Side-chain swaps in a minibinder against an Aeromonas bAvd-like protein

The target, a bAvd-like domain-containing protein from Aeromonas, has this sequence: MANPQKPDPSGVLLVRKYVELAAKLNIYLNHWPHHEKYGLAQQVRTTLYGCYGLMVEGHKRYHKKTTLTQLDVCHEQLRMLLYLAYELGYFAHHKGKSATPNVGERRWMIISNAVDEIGRMIGGWIKREQALTKQ

The starting binder, 66 residues long, has this sequence: QPPLTLEDQMQAFMQFLEVVDDNPGSFGFDDDDEDEFDEEDDLLNEFFSEEVEKLLERVEEYLEAD

Modelled complex:
């Protein structure tokens, strides 16, 4: 049985995975076309901030189900925005120059794998909370 | 000291990302050599490892405040 006084270790791991993703994305976003600075790149950053806040609040709040549902939706929105950026070729950009197609595909693979892992961790968190609150 | 708030955690996260943004020249090698991409990822993990741990400590403090 989990100790209710201690932070959930899987929750700290989730935050760690998330901030590591955010650091890589923040670097990659700087390479996107300048006209996206206040467009798609801003939307990605706004969504990152929202997910982080929901994730941290989910560990703190007693009524977690609403927060975890909002986190799940927010994370799927992040996935959608990043997939759109991939389809637009932005992961292959570097300050107005195209990197090779292989670089763009590697960056997308790294990001999409991290997004998928985090999504699975959020899903697992939701399942654990449903099991604990069987009402 | 007063308990950490969610606003404090958001500010800490934003400050973490500002540190990352202030160092893009250290990791912007994409123009020259594709092999540097893998080396860049290793450097990113090492360079930000301490900053990640600092941010996680702030998260743990927030979770324990109550």

The site is largely helical. The target's V15, V19, A22, A23, Y49, Y52 and V56 form a mostly nonpolar surface, met chiefly by the binder's first helix and the later part of its second. Around it lie the target's basic R16, K60, R106 and R107. All structures and binding effects here come from computation, with none measured. Each mutant is built on and compared with the best design so far, called the baseline.

The first mutant swaps F to Q at position 13, F to A at 37, E to N at 53 and L to Q at 56. Predicted engagement of the target wanes sharply, and no reliable complex emerges. In the baseline, the binder's F13 lies against the target's V19, A22, Y49 and Y52, while F37 covers target V103 and its neighbors. Binder E53 and L56 both meet target R16. Removing so much nonpolar surface along with a salt bridge probably explains the loss.

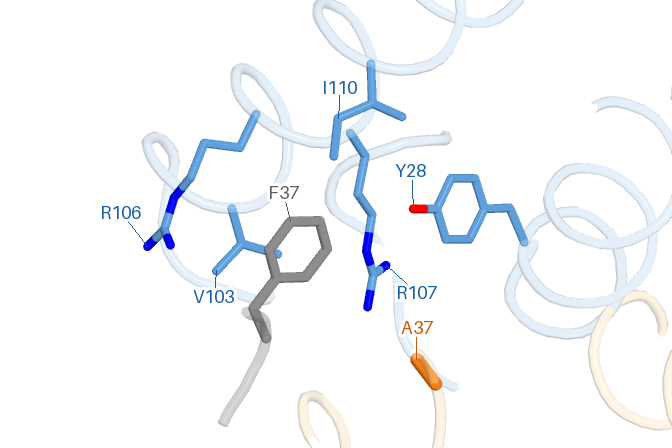
F to A at 37, overlaid on the earlier pose near target V103, R106, R107 and I110, with the old side chain gray, the new one orange and target residues blue. In every panel, a dashed line is a polar contact in that particular model; a bond that most other predictions lack is treated as absent in the text.

Next come F to I at position 16, D to R at 41 and E to D at 64. The modelled interface is plausibly far less stable, with no dependable pose. The binder's F16 rests on target V19 and A23, whereas D41 only grazes the target and E64 makes no lasting contact. A branched isoleucine may fill the ring's space poorly, and arginine adds positive charge near target K24.

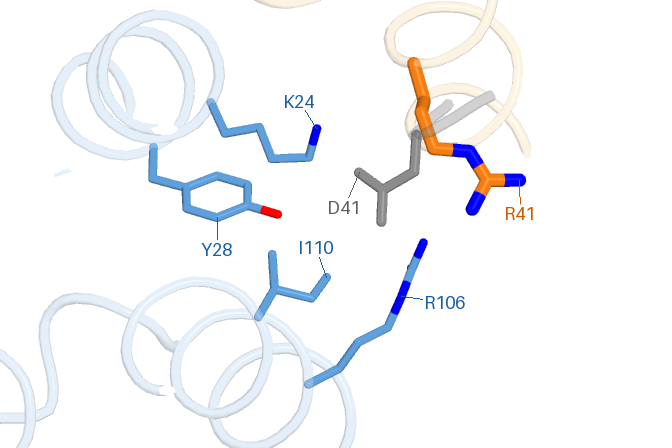
D to R at 41, with target K24, Y28, R106 and I110.

With D to Y at position 31, L to V at 56 and A to W at 65 introduced, predicted affinity holds roughly steady. The new tyrosine reaches from the binder's loop to target H31, H94 and V103 and hydrogen-bonds to R107, and the tryptophan forms a backbone hydrogen bond with target K60. The shorter valine keeps target R16 but loses V15. Gains and losses may cancel, and the baseline stands.

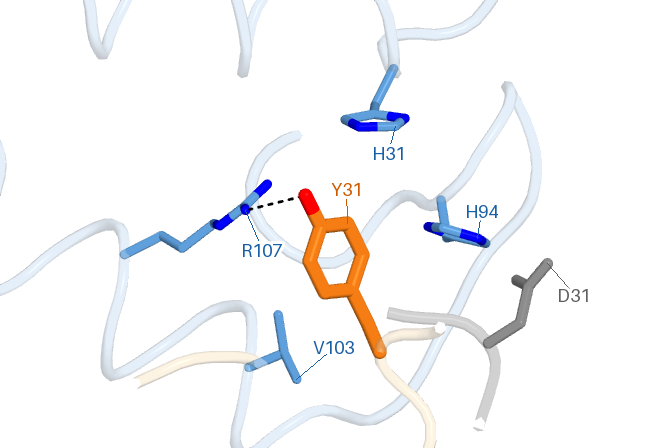
D to Y at 31, with the old binder overlaid on the new pose beside target H31, H94, V103 and R107.

Another mutant carries Q to M at position 9, F to I at 48 and D to Q at 66. Its computed engagement intensifies. The binder's M9 gains a backbone hydrogen bond with target Y52, and I48 settles on target A23, where the phenylalanine only brushed I27. Binder E39 picks up target Y28 and R107. Closer fit along the helices seems to outweigh the salt bridges lost to target K60 and R106. This mutant becomes the baseline.

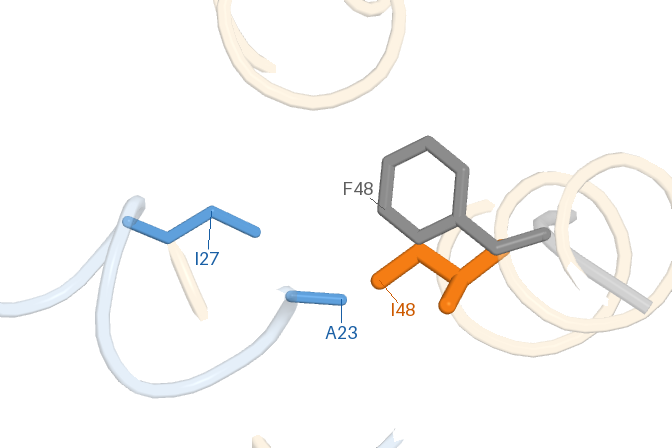
F to I at 48, with target A23 and I27.

After F to L at position 13, E to P at 34 and D to E at 38, the predicted interface is plausibly less stable. Leucine retains only target Y52 from the pocket that phenylalanine spans, and the binder's L17 loses its backbone hydrogen bond to target N26. Proline touches target V103 but may strain the second helix, while the new glutamate hardly reaches target R106. An underfilled pocket is a likely contributor, and the swaps are dropped.

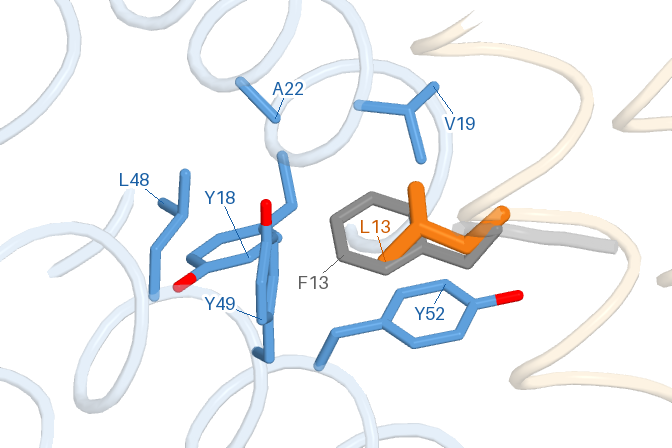
F to L at 13, with target V19, A22, Y49 and Y52.

With F to W at position 16, E to Y at 34 and Y to H at 62, expected affinity falls steeply and the binder has no well-defined placement. Tryptophan may be too bulky against target V19 and A23. Histidine is smaller and more polar than the binder's Y62, which lies along target V56 and K60. Either change could be responsible.

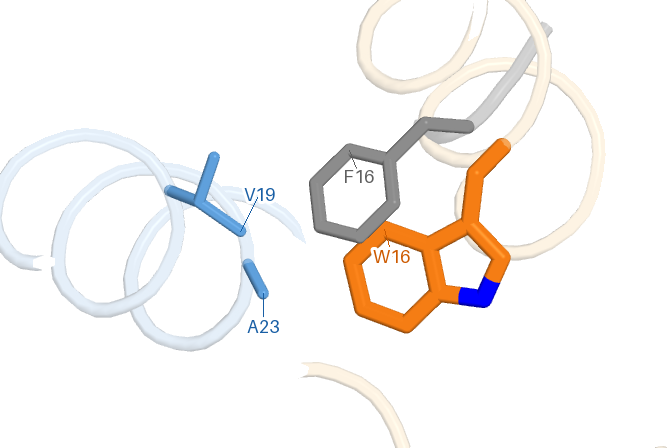
F to W at 16, with target V19 and A23.

Swapping E to R at position 36, F to S at 37 and L to M at 63 leaves predicted engagement essentially unchanged. Binder position 36 stays clear of the target, and in this baseline F37 only skims target R107, so serine has little to lose. The flexible methionine adds target P7 and V12 to the existing H59 contact, but binder E39 lets go of target Y28 and R107. The baseline is kept.

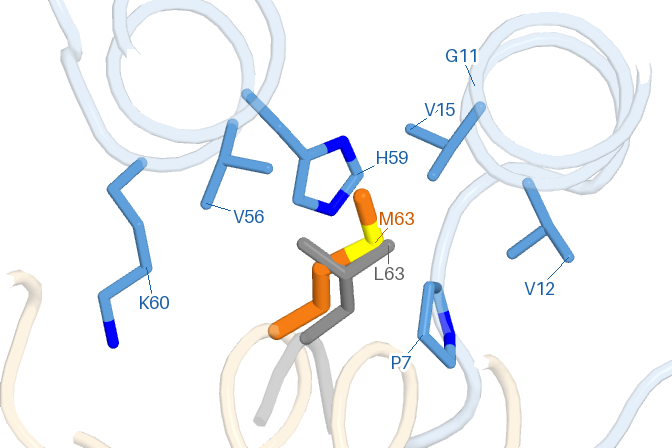
L to M at 63, with target P7, V12 and H59.

The interface after F to V at position 16, D to Y at 38, L to D at 56 and E to Y at 60 is plausibly much less stable, as modelling finds no convincing complex. Valine offers target V19 and A23 less surface than the ring does. Aspartate puts a charge where leucine covers target V15 and R16, and a nearby arginine may not repay the cost of burying it.

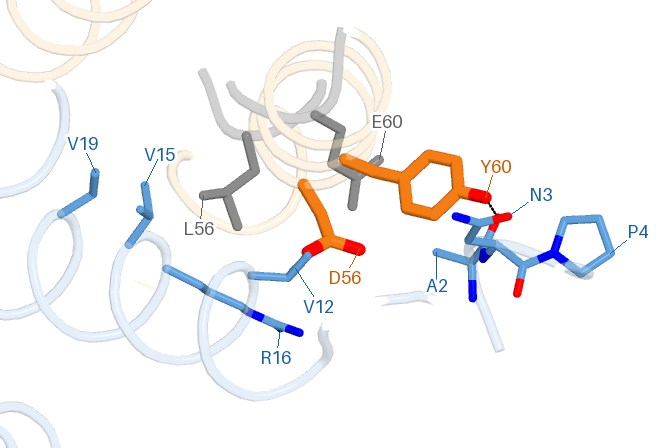
L to D at 56 and E to Y at 60, with target V12, V15, R16 and V19.

With L to P at position 6, D to A at 21, E to S at 36 and F to L at 37 introduced, computed affinity stays about level. Proline gives up target V56, and alanine gives up the hydrogen bond to target N30. In exchange, the binder's L37 rests on target H94 and V103, and its D38 and D41 pair with target R106. The trade appears even, and nothing is carried forward.

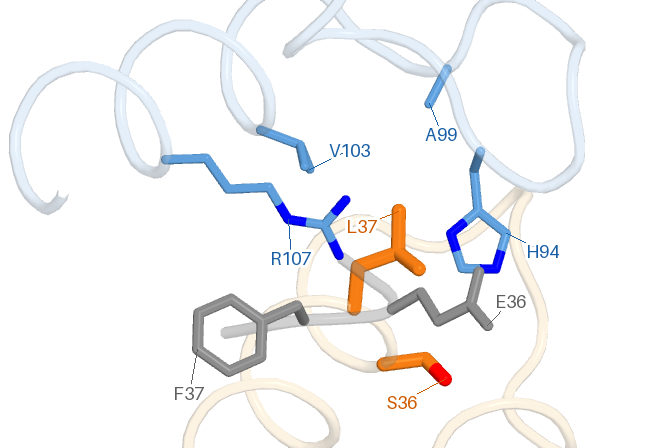
F to L at 37 and E to S at 36, with the old binder overlaid on the new pose near target H94, V103 and R107.

Predicted engagement by the mutant with M to F at position 9, M to F at 14 and Y to K at 62 drops heavily, leaving no trustworthy pose. Rigid rings replace adaptable methionines beside target Y52 and Y49 and may crowd them. Lysine removes the binder's aromatic cover from target V56 and brings a like charge toward target K60.

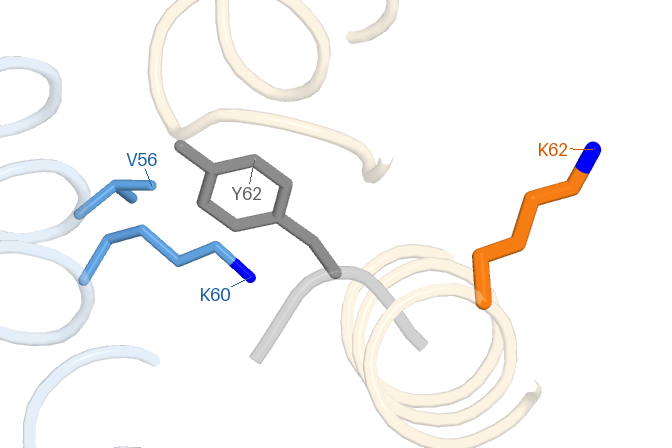
Y to K at 62, overlaid on the earlier pose beside target V56 and K60.

After L to D at position 6, M to L at 14, V to A at 52 and L to I at 63, the modelled interface is plausibly more stable. The binder shifts, and its D6 forms a salt bridge with target K60 in place of leucine's contact with V56. Binder L14 and I63 keep target Y49 and H59, and binder D30 pairs with target K95. Alanine draws back from target V19 and E20, perhaps making room for the shift. All four swaps enter the baseline.

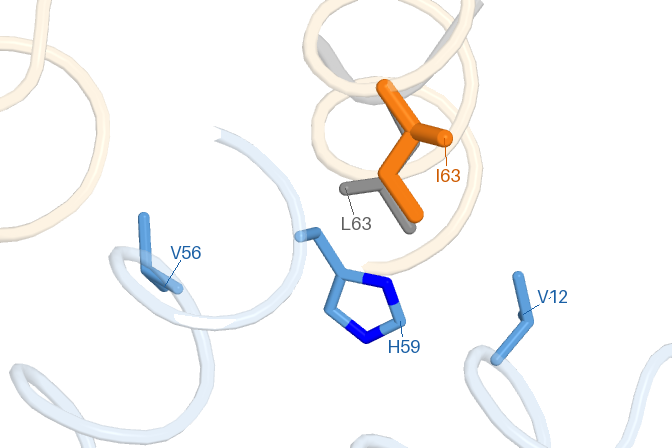
L to I at 63, with target V12, V56 and H59.

With V to T at position 20, F to L at 37 and E to D at 53 introduced, predicted affinity rises. Threonine, shaped much like valine, stays on target A23, and aspartate preserves the salt bridge to target R16. Leucine touches target H94 as well as V103, and binder E64 reaches target P7. These modest changes only partly explain the gain, especially as leucine at 37 also appeared in a neutral mutant. This is the new baseline.

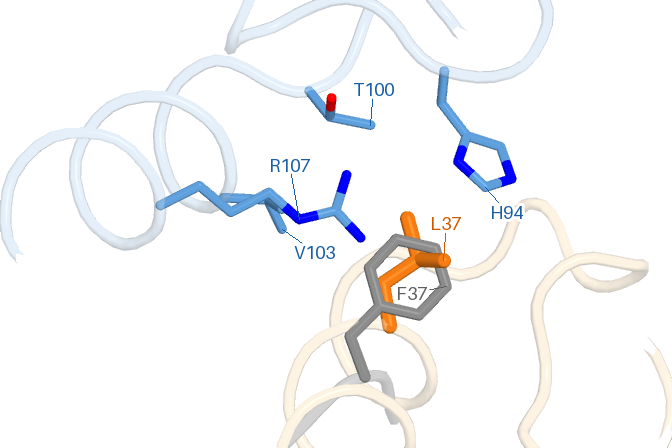
F to L at 37, with target H94, T100, V103 and R107.

The next mutant has F to I at position 16, E to F at 34 and Y to M at 62. Its expected engagement weakens greatly, and no credible pose is found. The binder's E34 barely meets target N102 and V103, so suspicion falls more on the rings removed from target V19, A23 and V56. Nonpolar character alone may not substitute for their shape.

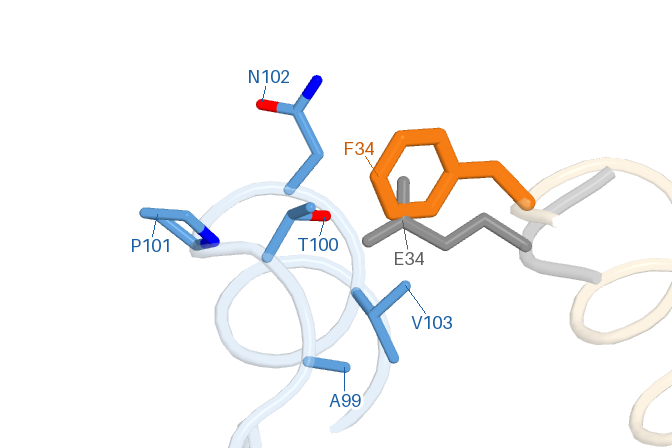
E to F at 34, with target T100, P101, N102 and V103.

Following F to Y at position 13, F to R at 29, D to E at 53 and I to R at 63, the computed interface is plausibly far less stable, without a reliable pose. Tyrosine adds a hydroxyl that the pocket at target V19, A22, Y49 and Y52 may not accommodate. The arginines replace nonpolar contacts with target I27, P7 and H59, so the tyrosine cannot be blamed alone.

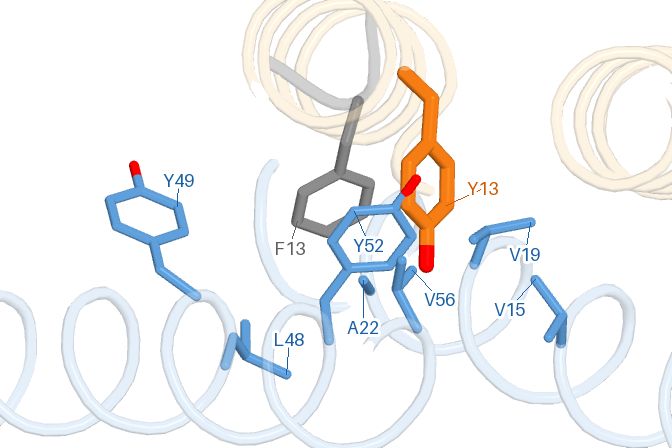
F to Y at 13, overlaid on the earlier pose among target V19, A22, Y49 and Y52.

With F to S at position 13, Y to M at 62 and E to K at 64, predicted affinity falls a long way and the binder's position becomes uncertain. Serine would leave the pocket beside target Y49 and Y52 largely empty. The binder also loses its ring on target V56 and reverses a charge beside target P7, which may compound the damage.

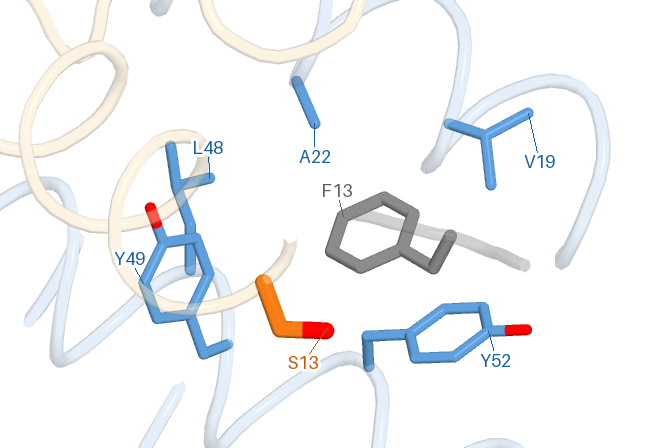
F to S at 13, overlaid on the earlier pose among target V19, A22, Y49 and Y52.

Modelled engagement by the mutant with D to A at position 21, N to K at 23 and D to E at 38 strengthens. Alanine forfeits the hydrogen bond to target N30, lysine makes no lasting contact, and glutamate lies against target R106 without the former salt bridge. However, the binder's L17 regains its backbone hydrogen bond to target N26, and its P24 meets target I27. A small residue at 21 may let the helix seat closer, though the cause is not isolated. The baseline takes all three swaps.

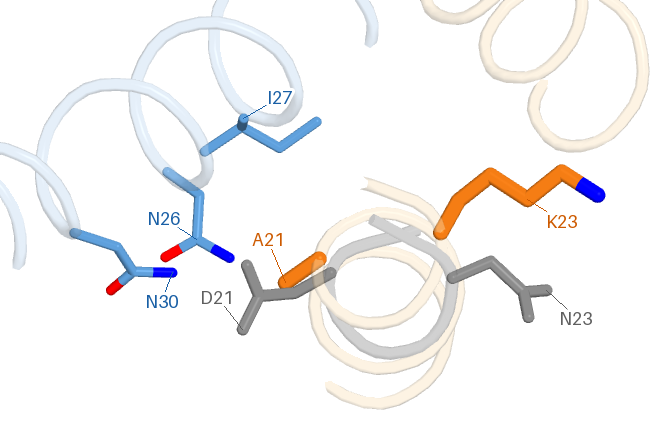
D to A at 21 and N to K at 23, with target N26, I27 and N30.

The interface after A to E at position 21, E to Q at 38 and E to G at 60 is plausibly less stable in the model. The new glutamate hydrogen-bonds to target N26 and N30, and the glutamine to target R106. Yet glycine abandons target V12 and may loosen the helix, and the binder's loop loses target I27, H94 and K95. Hydrogen bonds that compete with water apparently do not compensate, and the baseline remains.

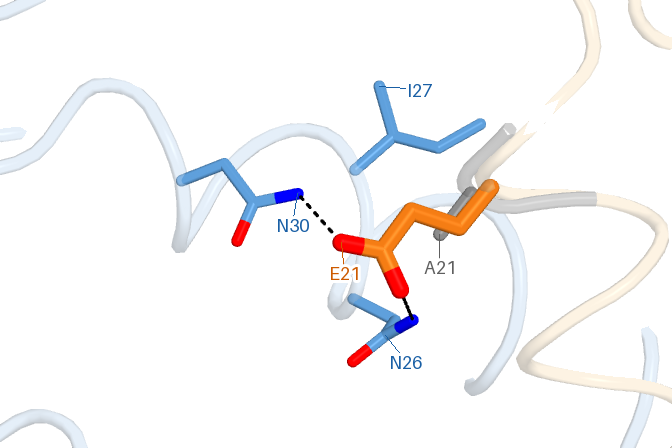
A to E at 21, with target N26, I27 and N30.

With P to S at position 24, D to A at 30 and D to G at 32 introduced, expected affinity is much the same. All three lie in the binder's loop. Serine keeps proline's contact with target I27, and neither aspartate has a steady target partner to lose. Their replacements merely graze target H94, K95 and T100, and the swaps are not kept.

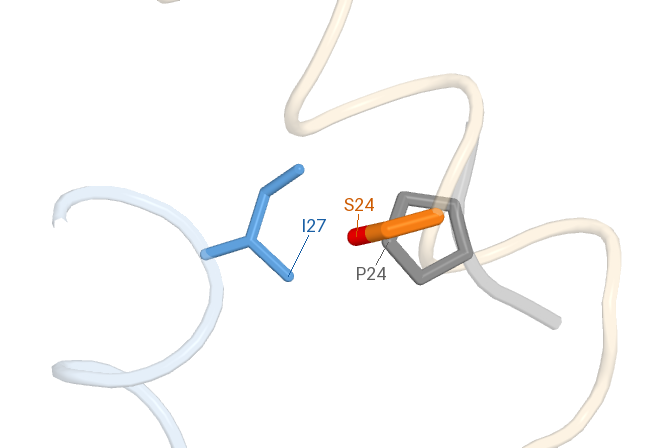
P to S at 24, with target I27.

Swapping M to N at position 10, E to D at 38, D to E at 53 and V to I at 59 greatly reduces predicted engagement. Aspartate forms a salt bridge with target R106, glutamate keeps one with target R16, and isoleucine still meets target V15. But the polar asparagine scarcely reaches target Y52, where methionine fits closely, and binder M9 loses target V56. Weaker packing by the first helix is the likeliest cause, though the contacts do not fully explain so large a drop.

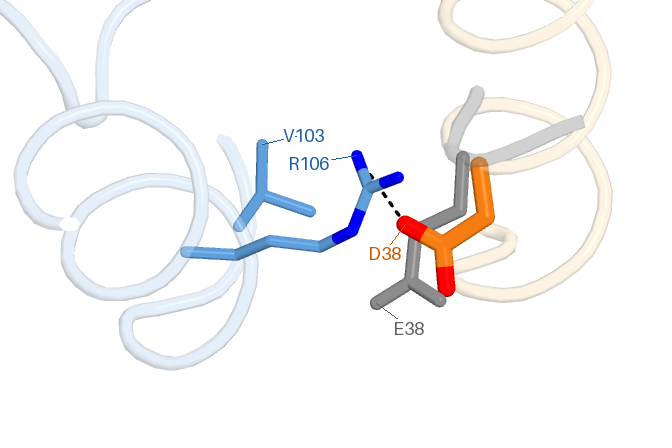
E to D at 38, with target V103 and R106.

The best design overall is the baseline completed by the swaps at 21, 23 and 38. It is predicted to bind far better than the starting binder, with a confidently modelled interface, and has this sequence: QPPLTDEDMMQAFLQFLEVTADKPGSFGFDDDDEDELEEEDDLLNEFISEEADKLLERVEEYIEAQ

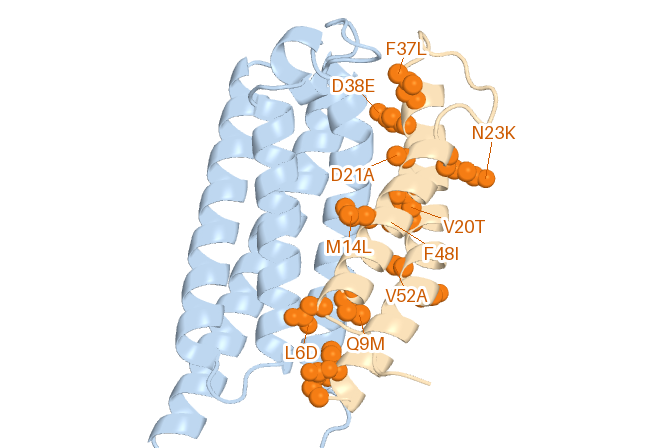
The final complex, with the target pale blue, the binder pale orange and side chains that differ from the start as orange spheres.

The predictions favor keeping the binder's F13 in the pocket of target V19, A22, Y49 and Y52, its F16 on target V19 and A23, and its Y62 on target V56. Every mutant that alters one of these rings fares worse, though always with other swaps present. Around them, the models favor aliphatic side chains at binder positions 9, 10, 14, 17, 48, 56 and 63, and small ones at 21 and 52. At the rim they favor acidic residues, with binder D6 facing target K60, D53 facing R16, D31 facing K95, and D41 and D42 facing R107 and R106. Binder position 37 and the loop positions 24, 30 and 32 appear more tolerant. The changes to avoid, on these predictions, are reshaping the three rings, placing polar groups at binder positions 10 and 56, and trading nonpolar packing for extra hydrogen bonds or salt bridges.